# Mutating a nanobody against a response regulator receiver protein

The starting design is a 122-residue nanobody that sits against a largely helical, acidic surface of a response regulator receiver protein from Myxococcia. All structures and binding outcomes here are computed predictions, not measurements.

Target: MKSHRVLIVEDDLEIRESLLEILEDQGYEAVGAENGLEALDRLRGPGPQPCLIFLDLMMPRMDGRAFRQEQLRTPELASIPVVVISAFRDLTPIAQEMKAVGLLEKPFQLQEFVSITRRHCPEVTASH

Starting nanobody: QVQLQESGGGLVQAGGSLRLSCAKSGRTRGLTRTGWFRQAPGKEREFVAAILLLYDDTNYADSVKGRFTILRDKGMNTAYLQMNSLEPEDTAVYYCAAKRRIPGTPSSIIFWGQGTQVTVSS

Predicted starting complex, target first:
Amino acid sequence: MKSHRVLIVEDDLEIRESLLEILEDQGYEAVGAENGLEALDRLRGPGPQPCLIFLDLMMPRMDGRAFRQEQLRTPELASIPVVVISAFRDLTPIAQEMKAVGLLEKPFQLQEFVSITRRHCPEVTASH
Amino acid sequence: QVQLQESGGGLVQAGGSLRLSCAKSGRTRGLTRTGWFRQAPGKEREFVAAILLLYDDTNYADSVKGRFTILRDKGMNTAYLQMNSLEPEDTAVYYCAAKRRIPGTPSSIIFWGQGTQVTVSS
Repeated sequence: MKSHRVLIVEDDLEIRESLLEILEDQGYEAVGAENGLEALDRLRGPGPQPCLIFLDLMMPRMDGRAFRQEQLRTPELASIPVVVISAFRDLTPIAQEMKAVGLLEKPFQLQEFVSITRRHCPEVTASH
Repeated sequence: QVQLQESGGGLVQAGGSLRLSCAKSGRTRGLTRTGWFRQAPGKEREFVAAILLLYDDTNYADSVKGRFTILRDKGMNTAYLQMNSLEPEDTAVYYCAAKRRIPGTPSSIIFWGQGTQVTVSS
């Protein structure tokens, strides 16, 4: 059974907190990580596995790529879908490399972010 | 830990304009929204406008759409409410509000200003 937990991997505090708030407004359990190491700690820690991971590639040091490689090597984590967030143009090669289920190019519409979440996660009732 | 200070209220004739300001200070990192509420005498506080700090998406109460505009100055850590075509029914105390998530919980903290009086005479 998929959980209602969504993981946001994003180093910018304002962006991360805003995306978490949007997910919570939609009724999801939202969890943040500011880098790939914290993301792995979240995934290996207690609680249900996320139904979806949003992974920002604009993080310093290419932590997003290292995180995805480790996730894919770990059988219990490999099946969790990842949507890539990027400001890069030409996102198709990046999506293929990351085996992503979706792409969000910054700046994106919040309705698009919510729509992708609903596609990959169980239905929830909005808390408002 | 977050202080909100409103300014710009006052007395104005119907059809006039005012601009309210809300200066934010203290531990303002991690705020997600800034907004304006108002409370007329004998009424409950009601929503007026909000701006989401991610990409500056705005939302307005139906009663003020087309007349009021919420704006912010990122560098000055200040939000504004431009109020045009004011009507006597806009008379109220206007409060600035800001929202922060509590990490690791589904809860939020809302910070409120002291309020500024707006009076619209006919």

Numbering runs sequentially along each chain, without an antibody scheme. In the nanobody's CDR1, R29 rests on target L13, T32 hydrogen-bonds to target E21, and R33 forms salt bridges with target E21 and D25. In CDR2, L53 and L54 cover target E14, I15, S18 and L19, while Y55 meets target P107 and F108. Framework R72 pairs with target E14. In CDR3, K99 pairs with target E21, and R101 with target E17 and E24.

Each trial mutates the best design so far, the incumbent, and is compared with it.

## Trial 1: L54V+Y55F

L54V+Y55F on the target: a probable improvement in predicted binding. The shorter V54 keeps target I15 and S18 and trades L19 for E14. F55, lacking the hydroxyl, leaves target P107 but keeps F108 and adds S18, L19 and I22. Binder R29 also gains a salt bridge to target E14.

Phenylalanine plausibly suits this mostly nonpolar patch, though neither mutation can be credited alone. Both enter the incumbent.

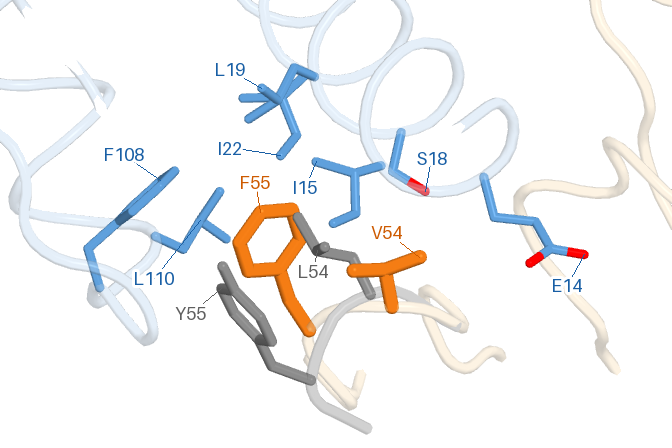
L54V+Y55F, with old side chains gray, new ones orange, and target residues including I15, S18, L19 and F108 blue. Only one of the repeated predictions is pictured each time, with dashes for its possible hydrogen bonds; some don't hold up in repeat predictions, and the text doesn't count them.

## Trial 2: P106K

Predicted binding after P106K: unchanged, tentatively. The proline only grazes target E24, and the lysine only grazes E24 and G27. The added charge forms no salt bridge, and binder R33 loses its packing against target E21. The incumbent stays.

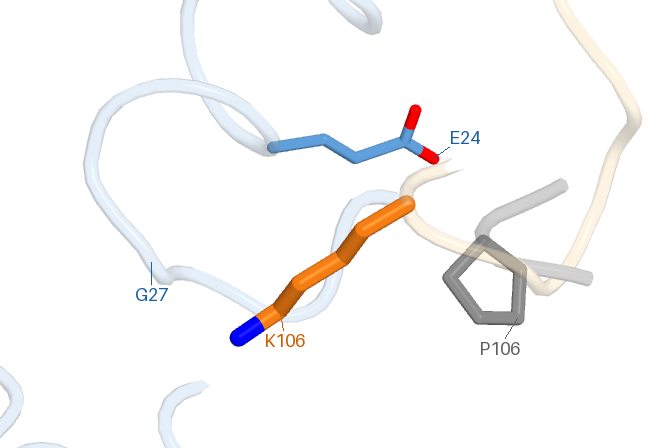
P106K beside target E24 and G27.

## Trial 3: G30H+S108R

G30H+S108R seems not to matter for modelled binding. H30 settles against target L13, which glycine only brushed. R108 forms salt bridges with target E21, E24 and D25, where serine had no lasting contact. Meanwhile, binder F55 loses its packing on target S18, and binder K99 on target E21. Gains and losses may cancel, and neither mutation is kept.

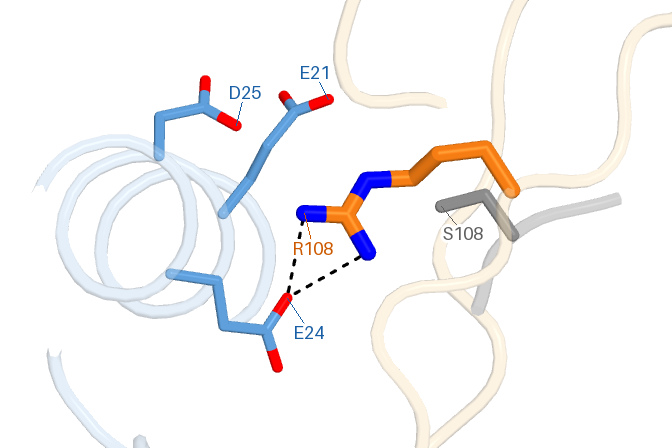
S108R with target E21, E24 and D25.

## Trial 4: V54G

Let's talk about V54G. It helps predicted binding. Valine's packing against target E14, I15 and S18 gives way to a backbone hydrogen bond to S18. Binder L52 now reaches target S18, and F55 gains target I15 while losing I22. Binder R72 replaces R29 in pairing with target E14.

Removing the side chain probably lets the loop settle closer to the helix. G54 joins the incumbent.

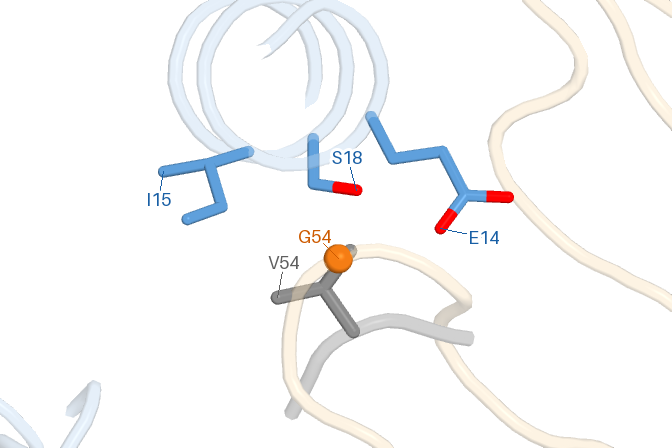
V54G with target E14, I15 and S18.

## Trial 5: S108R

S108R on the target: a probable improvement in computed binding. Arginine again replaces an idle serine and pairs with target E21, E24 and D25, while binder K99 gives up its packing and salt bridge with E21. A long side chain ending in a broad, positive guanidinium group suits such clustered carboxylates.

The difference from trial 3 could reflect the absence of H30 or the presence of G54. R108 is carried forward.

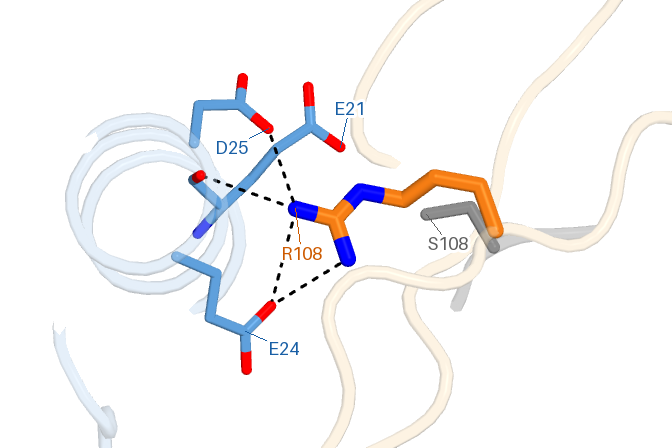
S108R beside target E21, E24 and D25.

## Trial 6: R101Y

Predicted binding after R101Y: sharply reduced. Arginine lies across target E17, L20 and E21 and forms salt bridges with E17 and E24. Tyrosine preserves the packing and hydrogen-bonds to E24, but loses both bridges. That loss likely outweighs binder K99's restored pairing with target E21. R101 stays.

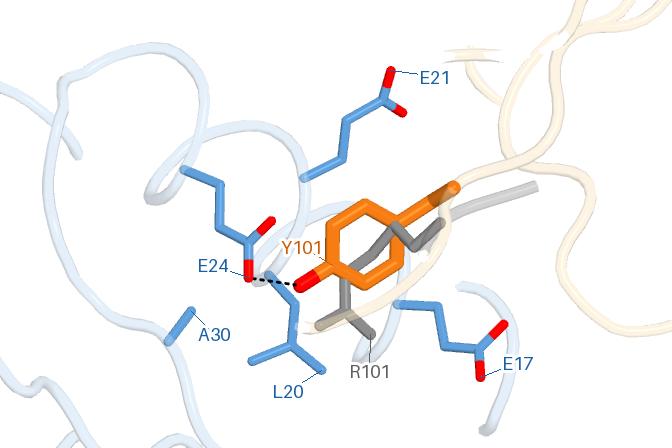
R101Y among target E17, L20, E21 and E24.

## Trial 7: R29V+G54H

R29V+G54H seems to hurt modelled binding badly. V29 rests on target L13 as arginine did. H54 exchanges the backbone hydrogen bond to target S18 for a hydrogen bond to E14 and packing on E14 and I15. Binder R72 and K74 both lose salt bridges to target E14, and R108 loses target E21, although R33 gains target D25 and K99 gains E21.

Histidine may crowd the helix, but the pair does not isolate its effect. Both mutations are dropped.

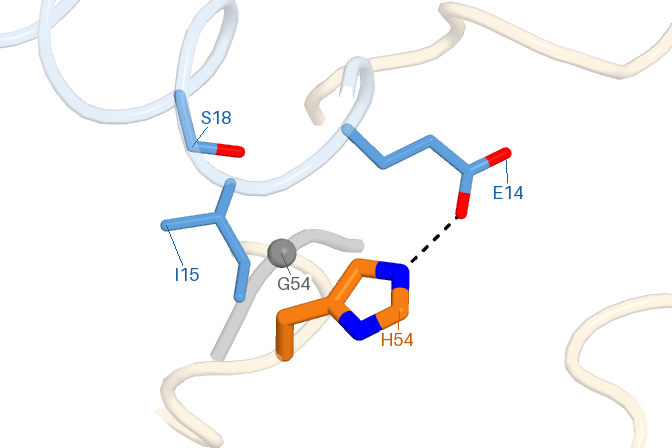
G54H with target E14, I15 and S18.

## Trial 8: R33N+R101K

Consider R33N+R101K. It greatly weakens predicted binding. In the incumbent, R33 pairs with target E21, and R101 with target E17 and E24. The variant cannot be placed reliably, so there are no new contacts to explain the result. Asparagine removes a charge and lysine shortens another's reach, and either could contribute. The incumbent stands.

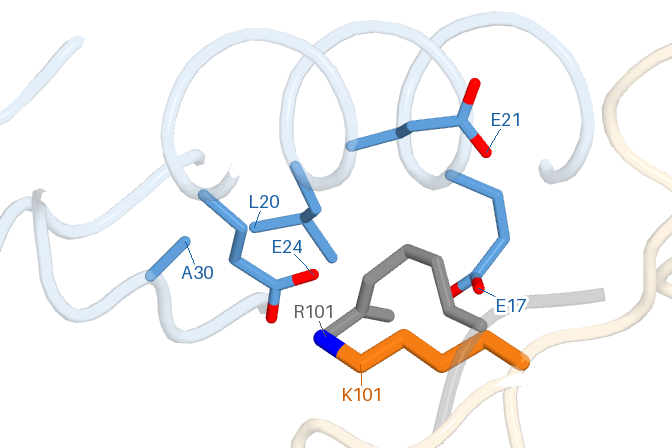
R101K, with the variant overlaid on the earlier design's pose, near target E17, L20, E21 and E24.

## Trial 9: R108L

R108L on the target: probably a large impairment in predicted binding. The salt bridges to target E21, E24 and D25 disappear, leaving leucine in glancing contact with E21. A nonpolar side chain apparently has little to offer this acidic cluster. R108 stays.

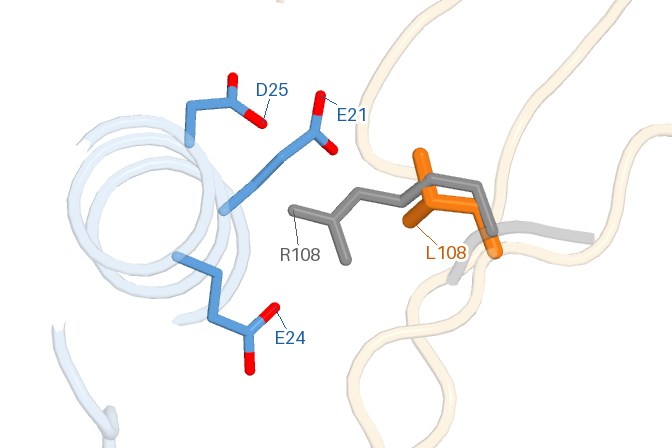
R108L with target E21, E24 and D25.

## Trial 10: R29Q

Computed binding after R29Q: unchanged, tentatively. Arginine leans on target L13, whereas glutamine hardly reaches it. R29 has no salt bridge in the incumbent, which may explain why its charge is dispensable. The mutation is not kept.

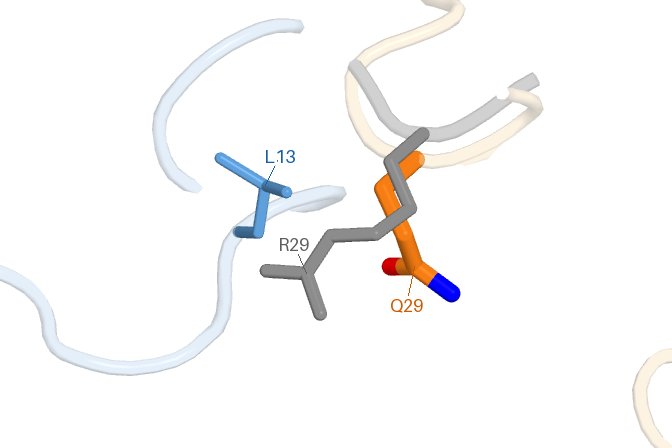
R29Q beside target L13.

## Trial 11: K99R+R101K

K99R+R101K seems to hurt predicted binding severely. R99 turns a faint contact with target E21 into a salt bridge, and binder R108 adds packing there. K101 keeps target L20 and the bridge to E24, but loses the bridge to E17 and the packing on E17 and E21.

Net charge is unchanged, so geometry probably matters. The result fits a need for arginine at position 101, though K99R may share the blame. Neither is retained.

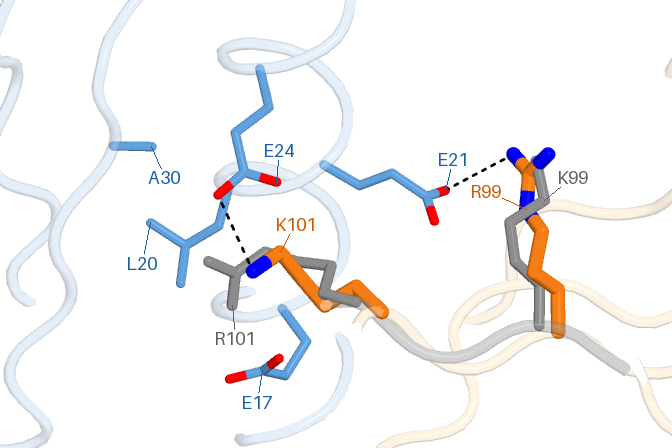
K99R+R101K with target E17, L20, E21 and E24.

## Trial 12: G30R

Let's talk about G30R. It leaves predicted binding about the same. Where glycine skims target L13 and E17, arginine packs against L13 and pairs with E17. It also approaches target R16, and repulsion between the like charges may offset the gain. G30 stays.

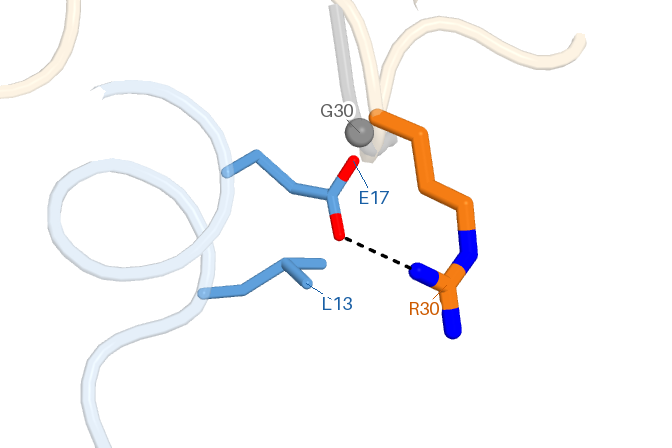
G30R with target L13 and E17.

## Trial 13: R29D

R29D on the target: a probable wash for modelled binding. Aspartate rests on target L13 just as arginine does. Tolerance of a charge reversal suggests that this position contributes little electrostatically. The incumbent is unchanged.

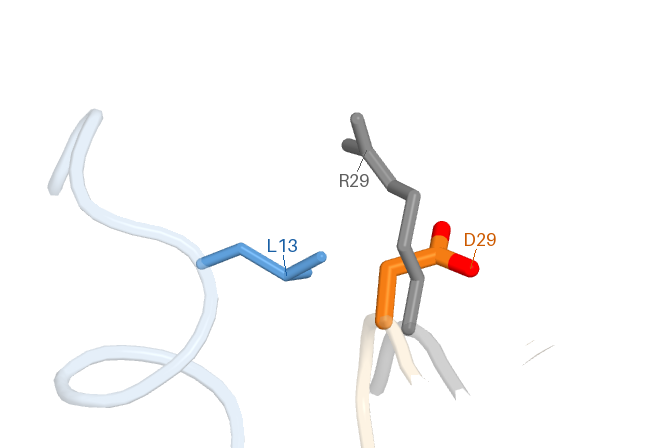
R29D beside target L13.

## Trial 14: G54W

Predicted binding after G54W: reduced, tentatively. Tryptophan packs against target I15 and F108 but forfeits the backbone hydrogen bond to S18. Binder L52 loses target S18, F55 trades target I15 for I22, and K74 loses target E14, while R33 adds contacts with target E21 and D25.

As with histidine, bulk here seems to disturb the surrounding contacts. G54 stays.

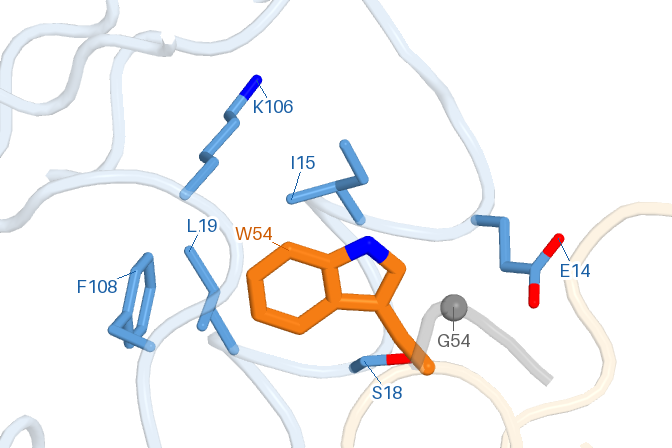
G54W among target residues including E14, I15, S18 and F108.

## Trial 15: R108V

R108V seems to hurt computed binding. Valine makes no sustained contact, so the bridges to target E21, E24 and D25 are lost. Binder K99 pairs with target E21 again, apparently without making up the difference. R108 is retained.

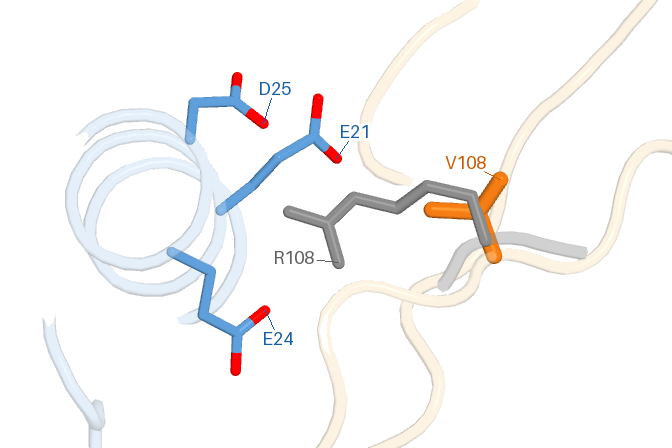
R108V with target E21, E24 and D25.

## The final design

The best design is the incumbent from trial 5, which carries L54G+Y55F+S108R relative to the start. Its predicted binding is far better than the starting design's, and its modelled interface is moderately confident.

Final nanobody: QVQLQESGGGLVQAGGSLRLSCAKSGRTRGLTRTGWFRQAPGKEREFVAAILLGFDDTNYADSVKGRFTILRDKGMNTAYLQMNSLEPEDTAVYYCAAKRRIPGTPSRIIFWGQGTQVTVSS

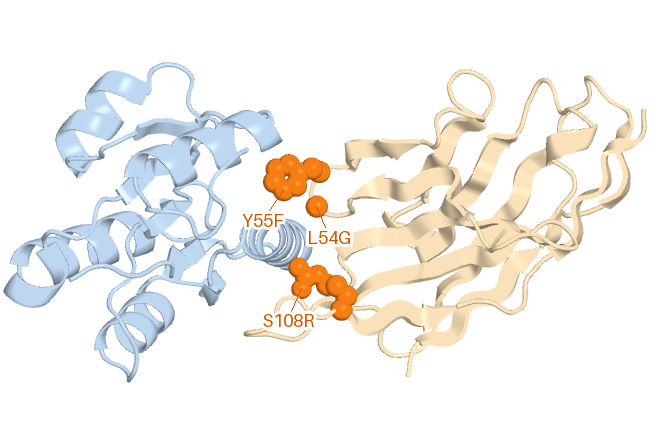
The final complex, with the target pale blue, the binder pale orange, and side chains that differ from the start as orange spheres.

## What this target wants from a binder

The predictions favor well-placed arginines along the acidic helix. Binder R101 spans target E17 and E24, and binder R108 engages target E21, E24 and D25. Binder T32 and R33 add contacts to target E21, while framework R72 and K74 pair with target E14.

In CDR2, they favor glycine at position 54, whose backbone bonds to target S18. Beside it, binder F55 covers the nonpolar patch of target I15, L19, F108 and L110, though its contribution is never tested alone.

They argue against bulk at binder position 54 and against replacing either R101 or R108. Positive charge alone is not enough: adding it at binder position 30 or 106, or removing it at 29, changes predicted binding little.